# Side-chain swaps in a nanobody against a bacterial lactonase family protein

The site on this bacterial lactonase family protein poses a mixed chemical problem. Its strands and loops place aliphatic side chains among polar and charged ones, so a binder must cover greasy surface without stranding groups that need water or a partner. The binder here is a 118-residue nanobody.

Target sequence: MTISDADARPRAVLGYLPDGTTNLVFADAQGTSRAVVGVEPDGSTHALFSDRAGKIRTLVGVGADGVPSVSVLNENQGGGSPEAP

Starting nanobody: QVQLQESGGGLVQAGGSLRLSCAASGYTDSIYRMGWYRQAPGKEREFVAAIILSGLTRYADSVKGRFTISRDNAKNTVYLQMNSLKPEDTAVYYCAAIDLGIIPTLYWGQGTQVTVSS

Computed backbone of the complex, before any changes:
């Protein structure tokens, strides 16, 4: 399910992946994924936030074993894309 | 577009070890999770192991204590160290990646055969 803005750009996408992961993605006006919340097939959860380059910077979740986690990632975590000045 | 390339499969005796590799290339900035699935003939593809960006790992019960997943974040490459292999581990092993870009996508590799002889 996709919610789009007036220019037909996707802004919210509710999806079901073939492995059973379900999540909701929010994109900014430039089409960059900025916030995601979801549940994985083992029942673990994730909530994450990305910078304007699309790199995941904050990652929160609870594992299938019930153990919570919070991670803060620098700009080099998401595959090392260079930042524009 | 993410491409996944597996390597390291082969024939090994029961009790032996094998190390699989999977390299991700293309646009990898929003890859959240990489992992391994396997499919034996006549069976459904089943989860084996996964690792997320924070380094947290998860394993299927059938492989806990024998298999170890690891990731080189700088190379977007994951490894599966398989020890104490059993004939029931025989399968095609598929690398998988979850990309959480604007359209969330599960990418699959082509698969690498692992055969464990008794």
């Amino acid at each position: 399910m996709t919610i789009s803005d007036a220019d037909a750009r996707p802004r919210a996408v509710l999806g079901y992946l073939p492995d059973g992961t379900t999540n909701l993605v929010f994109a900014d006006a430039q089409g960059t994924s900025r916030a995601v919340v979801g549940v994985e097939p083992d029942g673990s959860t994730h909530a994450l936030f990305s910078d304007r380059a699309g790199k995941i910077r904050t990652l929160v979740g609870v594992g299938a074993d019930g153990v919570p986690s919070v991670s803060v990632l620098n700009e080099n975590q998401g595959g090392g894309s260079p930042e524009a000045p | 577009q993410v491409q996944l390339q597996e390597s390291g499969g082969g024939l090994v005796q029961a009790g032996g070890s094998l190390r699989l590799s999977c390299a991700a290339s293309g646009y990898t900035d929003s890859i959240y999770r990489m992992g391994w699935y396997r499919q034996a003939p006549g069976k459904e593809r089943e989860f084996v192991a996964a690792i997320i960006l924070s380094g947290l790992t998860r394993y299927a019960d059938s492989v806990k204590g024998r298999f170890t997943i690891s990731r080189d974040n700088a190379k977007n490459t994951v490894y599966l160290q398989m020890n104490s292999l059993k004939p029931e581990d025989t399968a095609v092993y598929y690398c998988a990646a979850i990309d959480l870009g604007i359209i969330p996508t599960l990418y699959w590799g082509q698969g690498t055969q692992v055969t464990v002889s008794s």

All structures and outcomes come from computational prediction and assessment of the interface, not from measurement. Numbering is sequential along each chain, rather than by an antibody scheme. Swapped residues belong to the binder, and the partners they touch belong to the target. Each trial modifies the working design, the best so far, and its swaps are discarded unless they improve on it.

## Trial 1

L53Q alters a CDR2 leucine resting on target I56, L59 and L73. In CDR3, I102L and P104Q alter contacts with target P10 and A27, and with V25, respectively. Set against the starting design, the variant is a weaker predicted binder. No reliable pose emerges; the glutamines may be too polar for these greasy partners.

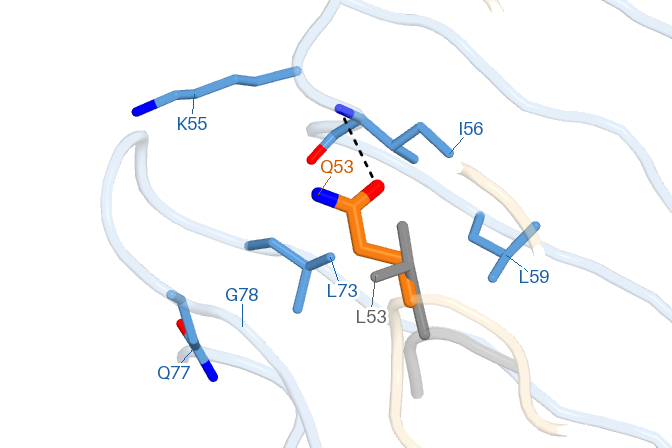
L53Q near target I56, L59 and L73, with the old side chain gray, the new one orange and target residues blue. The close-ups each come from a single predicted structure, whose polar contacts are dashed; the text goes by what most predictions agree on, which may be fewer bonds.

## Trial 2

R58Q removes a CDR2 salt bridge to target D42, while P104L and L106D replace residues lying against target V25 and against P18 and D19. According to the prediction, the binder becomes much worse at holding the target. Its placement is uncertain, but losing a positive charge and adding a negative one plausibly clashes with this acidic region.

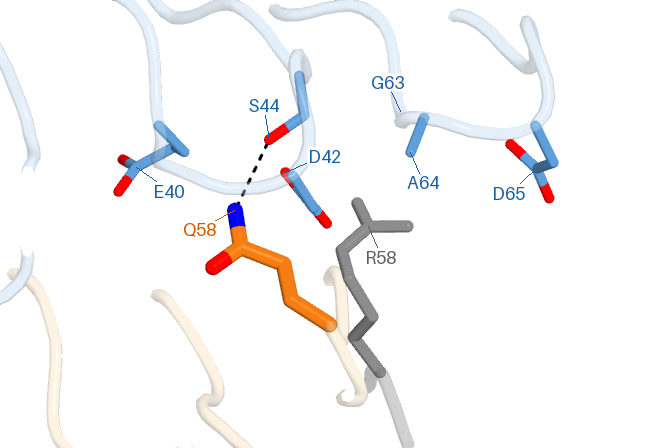
R58Q near target E40, D42 and S44.

## Trial 3

R33W in CDR1 and R58N replace arginines paired with target D19 and E40, and with D42. S54L changes a serine that grazes target L59 and S71. The prediction flags a large loss of affinity. No dependable structure results, and the removal of both cations is a likely cause.

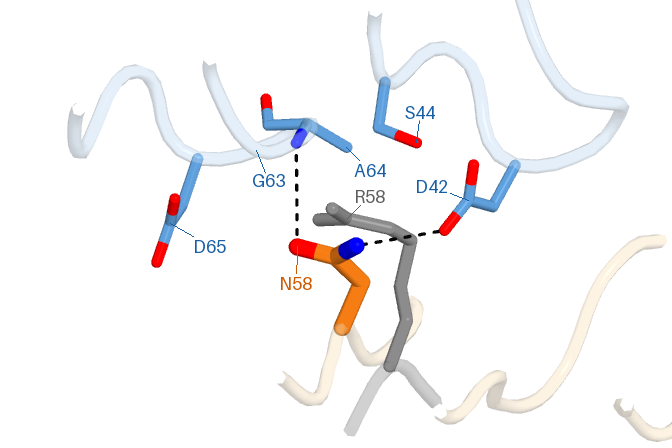
R58N near target D42 and S44.

## Trial 4

I98R and I103T replace CDR3 isoleucines packed against target L17 and V13, and S30G trims a serine that skims target G54 and I56. As a variant of the working design, this is a weaker predicted binder. The pose is unresolved. Positive charge may be unhelpful where it displaces a hydrophobic contact.

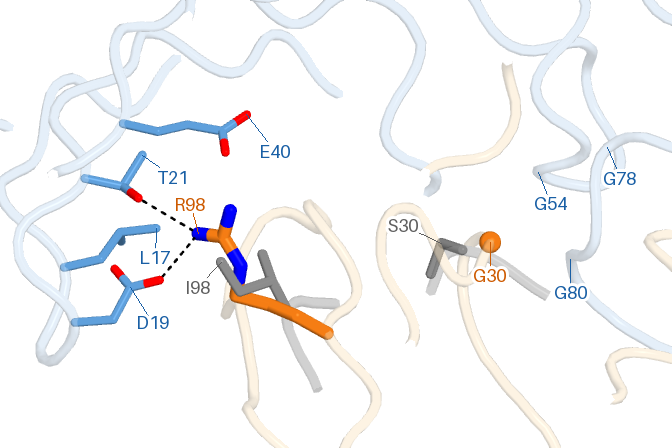
I98R and S30G, with target L17, D19, E40 and G54.

## Trial 5

L53W enlarges the residue on target I56, L59 and L73, and I103L reshapes the one on V13. S54N and G101L change residues that only brush the target, at L59 and S71 and at V25 and S33. The computed result reads as a gain in affinity, and this becomes the working design.

W53 keeps the leucine's partners, extends over target R57, T58, S71, V72, S81 and P82, and hydrogen-bonds to the G80 backbone. N54 bonds to target S71, L101 pairs backbones with S33, and L103 stays on V13. Binder D29 also gains a backbone bond to target I56. The broad indole probably contributes, though no swap is isolated.

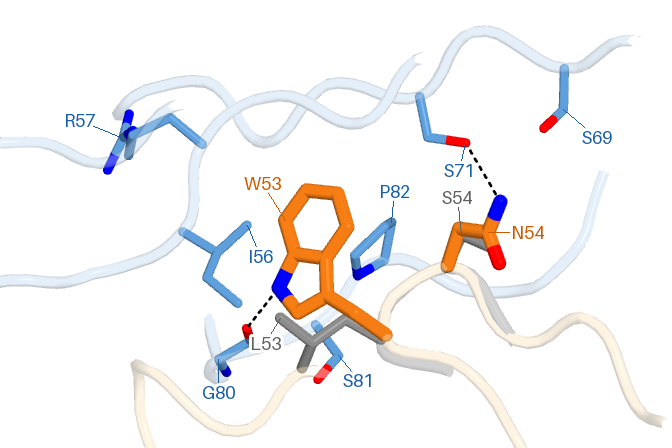
L53W and S54N, with target I56, R57, S71, G80 and P82.

## Trial 6

Y32F removes the hydroxyl from a CDR1 tyrosine that bonds to target E40 and H46 and lies against L48 and L59. R58H replaces the arginine now engaging target E40, D42 and S44, and G55H fills out a glycine barely reaching A84. With these included, the binder is expected to fall far short of the working design. No pose is trustworthy; lost hydrogen bonds and histidine's largely neutral charge could both matter.

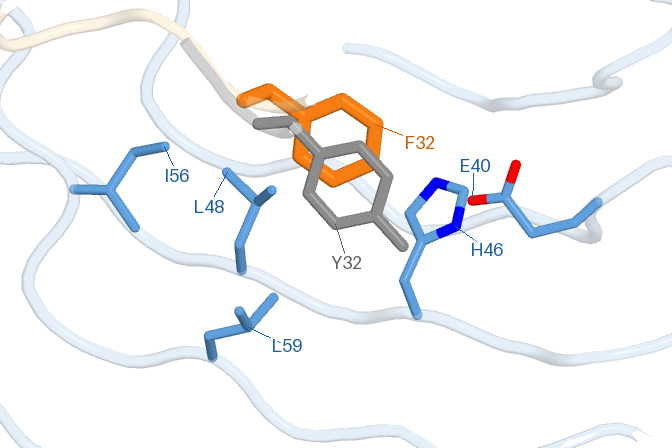
Y32F near target E40, H46 and L48.

## Trial 7

Y32H changes the same tyrosine, R33L removes the salt bridges to target D19 and E40, and L100Q replaces a leucine on target V36 and L48. Set against the working design, the variant is a much weaker predicted binder. It has no reliable pose. The chemistry seems inverted, with a hydrocarbon facing acids and an amide facing hydrocarbons.

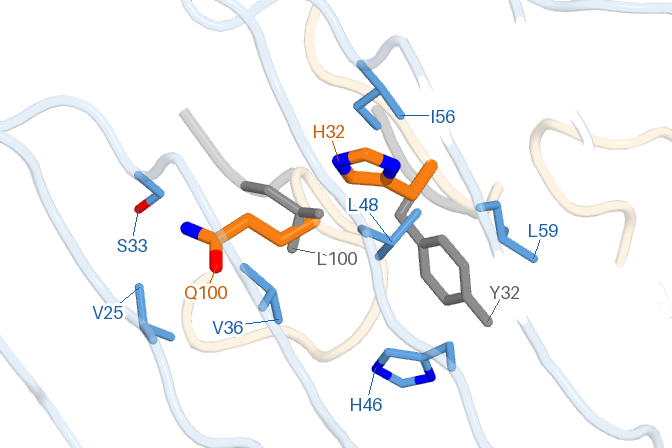
Y32H and L100Q laid onto the earlier design's pose, near target V36, H46 and L48.

## Trial 8

R33K changes the cation paired with target D19 and E40. I52L alters a residue scarcely touching target E40 and L59, and P104L replaces the proline on L17, N23 and V25. According to the prediction, the binder becomes much better at holding the target, and all three swaps carry forward.

K33 retains both salt bridges and adds a hydrogen bond to target T21. L52 settles against target H46 and L59, and L104 against N23 and V25. Binder Y32 exchanges target E40 and L59 for N23 and V36. Better fit with unchanged charge is a likely explanation. P104L also appears in trial 2, whose loss may therefore owe more to its companions.

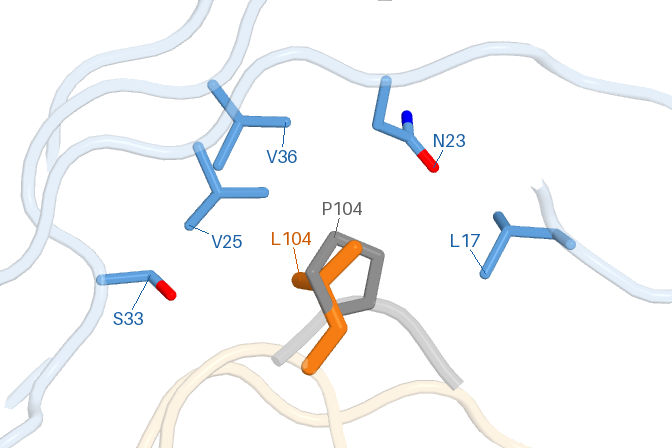
P104L near target L17, N23 and V25.

## Trial 9

L52W and L104F put rings in place of leucines on target H46 and L59, and on N23 and V25. S30K and L101M change residues touching target G54 and T32. A large affinity loss is flagged by the prediction. Without a settled pose, crowding by the rings is only a conjecture.

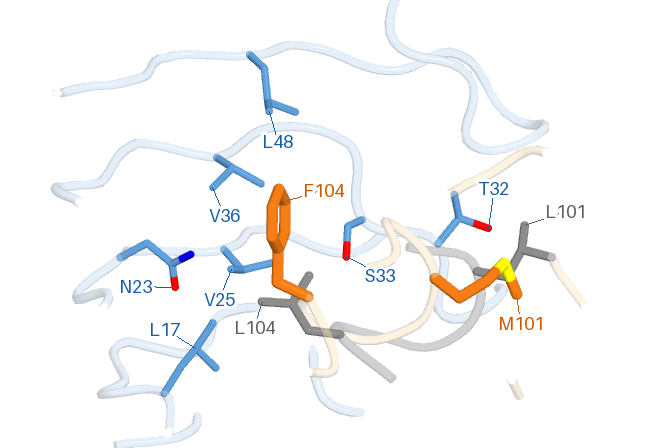
L104F and L101M, with target N23, V25, T32 and S33.

## Trial 10

Y27Q and Y32L remove tyrosines bonded to the target A53 backbone and to N23 and H46. K33R restores arginine opposite target D19 and E40, and L101V shortens a residue whose backbone bonds to T32. This variant is a far weaker predicted binder, with no credible pose. Arginine forms those salt bridges in earlier designs, so the lost tyrosines are the more natural suspects.

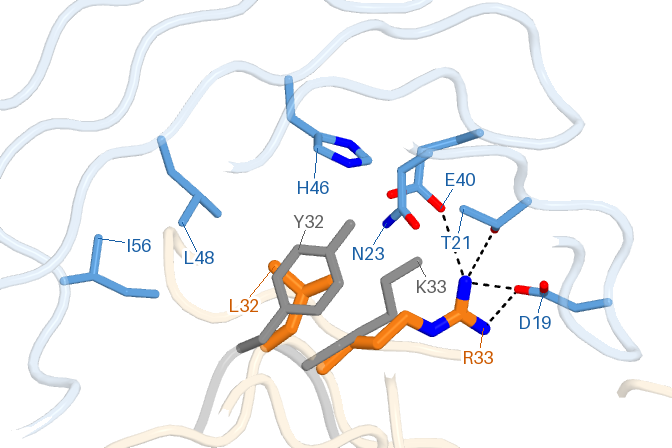
Y32L and K33R, with target D19, N23, E40 and H46.

## Trial 11

R58N replaces an arginine now bridging target D19 and E40. L52F, I98L and L100I alter residues on target H46 and L59, on L17, and on S33 and I56, respectively. The modelled result reads as a large drop in affinity.

N58 hydrogen-bonds to target D42 but forms no salt bridge, and F52 trades L59 for E40. L98 keeps target L17, while I100 keeps S33 and I56. The lost charge pairing may be the main cost.

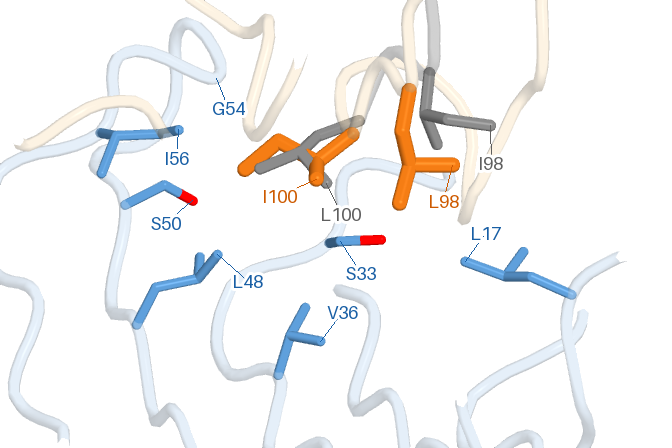
L100I and I98L, with target L17, S33, L48 and I56.

## Trial 12

I98V and L106V shorten side chains on target L17 and P18, and T57A changes a CDR2 residue with no steady partner. With these included, the binder is expected to outbind the working design, which it replaces. The valines keep the same partners and A57 makes no lasting contact, so the contacts do not explain the gain.

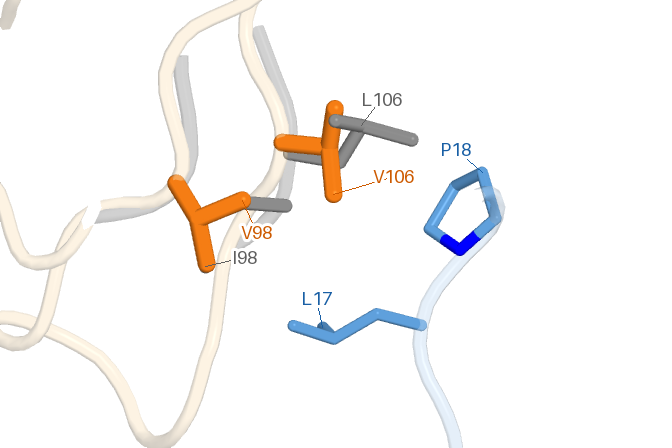
I98V and L106V, with target L17 and P18.

## Trial 13

Y32F removes the hydroxyl bonded to target H46, L52I rebranches the residue on H46 and L59, and W53M replaces the indole spanning target I56 to L59, S71, L73, G80 and S81. Against the working design, the variant is a much weaker predicted binder.

M53 retains only target I56, I52 loses L59, and F32 touches H46 without bonding to it. Binder D29 loses its backbone pairing. A flexible methionine probably cannot cover the surface that the flat ring does.

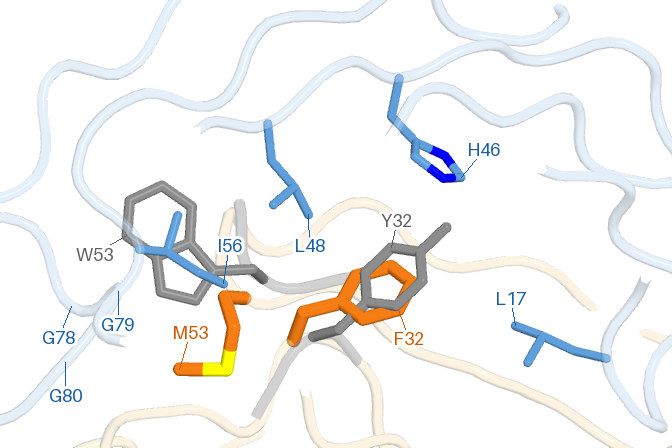
W53M and Y32F, with target H46, L48 and I56.

## Trial 14

K33D reverses the charge facing target D19 and E40, L52G removes the side chain on H46 and L59, and S30D changes the serine on G54. The prediction makes the binder much worse at holding the target. No pose is secure, consistent with repulsion between acids and lost packing.

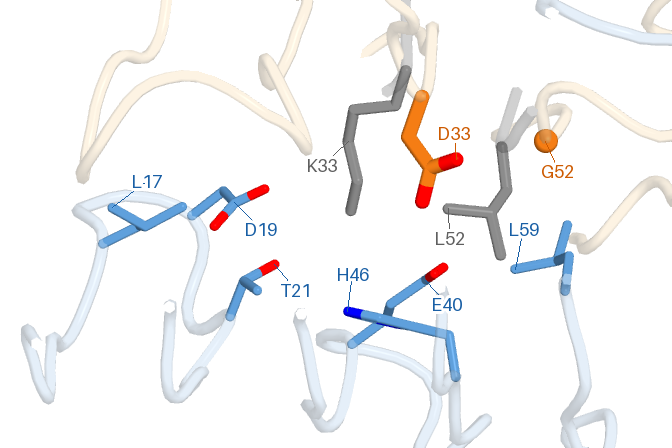
K33D and L52G, with target D19, E40, H46 and L59.

## Trial 15

D29Q changes a CDR1 residue that touches target K55 and pairs backbones with I56. L52Q, L103R and L104S replace leucines on target H46 and L59, on P10 and V13, and on V25. The prediction flags a steep affinity loss.

The pose shifts, and Q29 moves to target T32, S33 and G54. Q52 and R103 hardly reach the target, while S104 lies on L17. Polar side chains appear to be poor substitutes on these largely nonpolar patches.

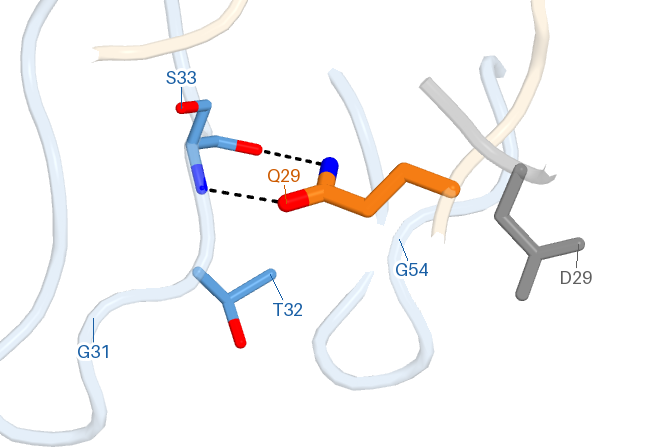
D29Q near target T32, S33 and G54, with the old binder laid onto the new pose.

## Trial 16

W53T shrinks the wide-reaching tryptophan, and Y32H replaces the tyrosine on target V36, H46 and L48. I31T changes a residue grazing target I56, and L101Y one bonded to T32. This variant is a far weaker predicted binder.

In a shifted pose, T53 and T31 only skim the target, H32 lacks the hydrogen bond to H46, and Y101 has no steady partner. Lost coverage at position 53 probably contributes.

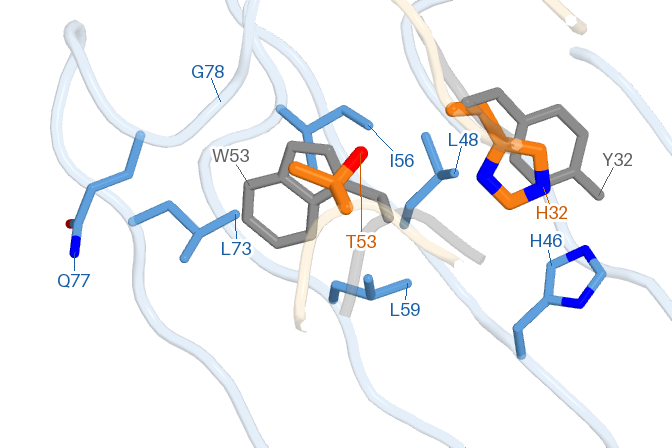
W53T and Y32H, with target H46, L48, I56 and L73.

## Trial 17

W53L returns the tryptophan over target I56, L59 and L73 to leucine. L100F and L101S alter leucines whose backbones bond to target S33 and T32. The computed result reads as a large loss of affinity.

The pose moves, L53 holds only target I56, and S101 barely makes contact. F100 spreads over target S33 to V36, L48, S50 and I56, but this wider footprint apparently cannot offset the losses.

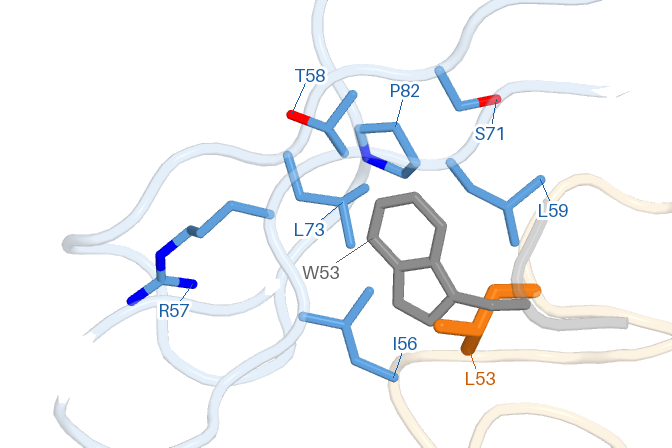
W53L near target I56, L59, S71 and L73.

## Final design and site preferences

The best design is that of trial 12, combining R33K, I52L, W53 from L53W, S54N, T57A, I98V, G101L, I103L, P104L and L106V. Its interface is modelled with confidence, and it is predicted to bind far better than the start.

Final sequence: QVQLQESGGGLVQAGGSLRLSCAASGYTDSIYKMGWYRQAPGKEREFVAAILWNGLARYADSVKGRFTISRDNAKNTVYLQMNSLKPEDTAVYYCAAVDLLILLTVYWGQGTQVTVSS

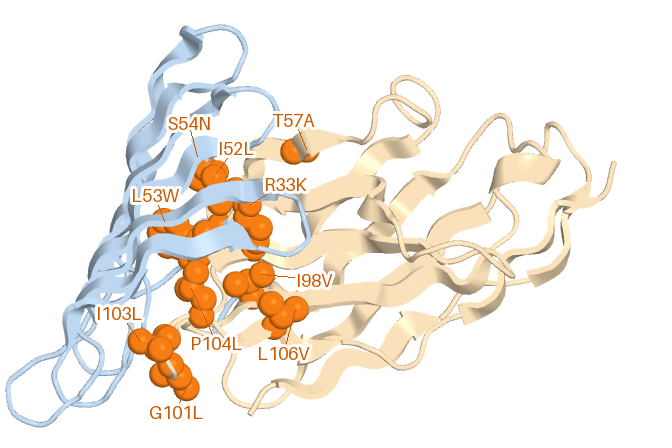
The final complex, with the target pale blue, the binder pale orange and side chains that differ from the start as orange spheres.

Because swaps come in groups, preferences at single positions are inferences. The predictions favor tryptophan at binder position 53, spread across the target's I56, L59 and L73 surface, and tyrosine at 32, packing on target L48 while bonding to H46. They favor positive charges at binder 33 and 58, preferably lysine and arginine respectively, facing target D19 and E40.

Around these, they favor modest aliphatic side chains: leucine at binder 52, 103 and 104 for target L59, V13 and V25, and valine at 98 and 106 for target L17 and P18. Backbone bonds from binder 29, 100, 101 and 103 complete the interface. The predictions disfavor neutral or acidic replacements for the cations, polar groups on the greasy patches, rings at binder 52 or 104, and smaller residues in place of Y32 or W53.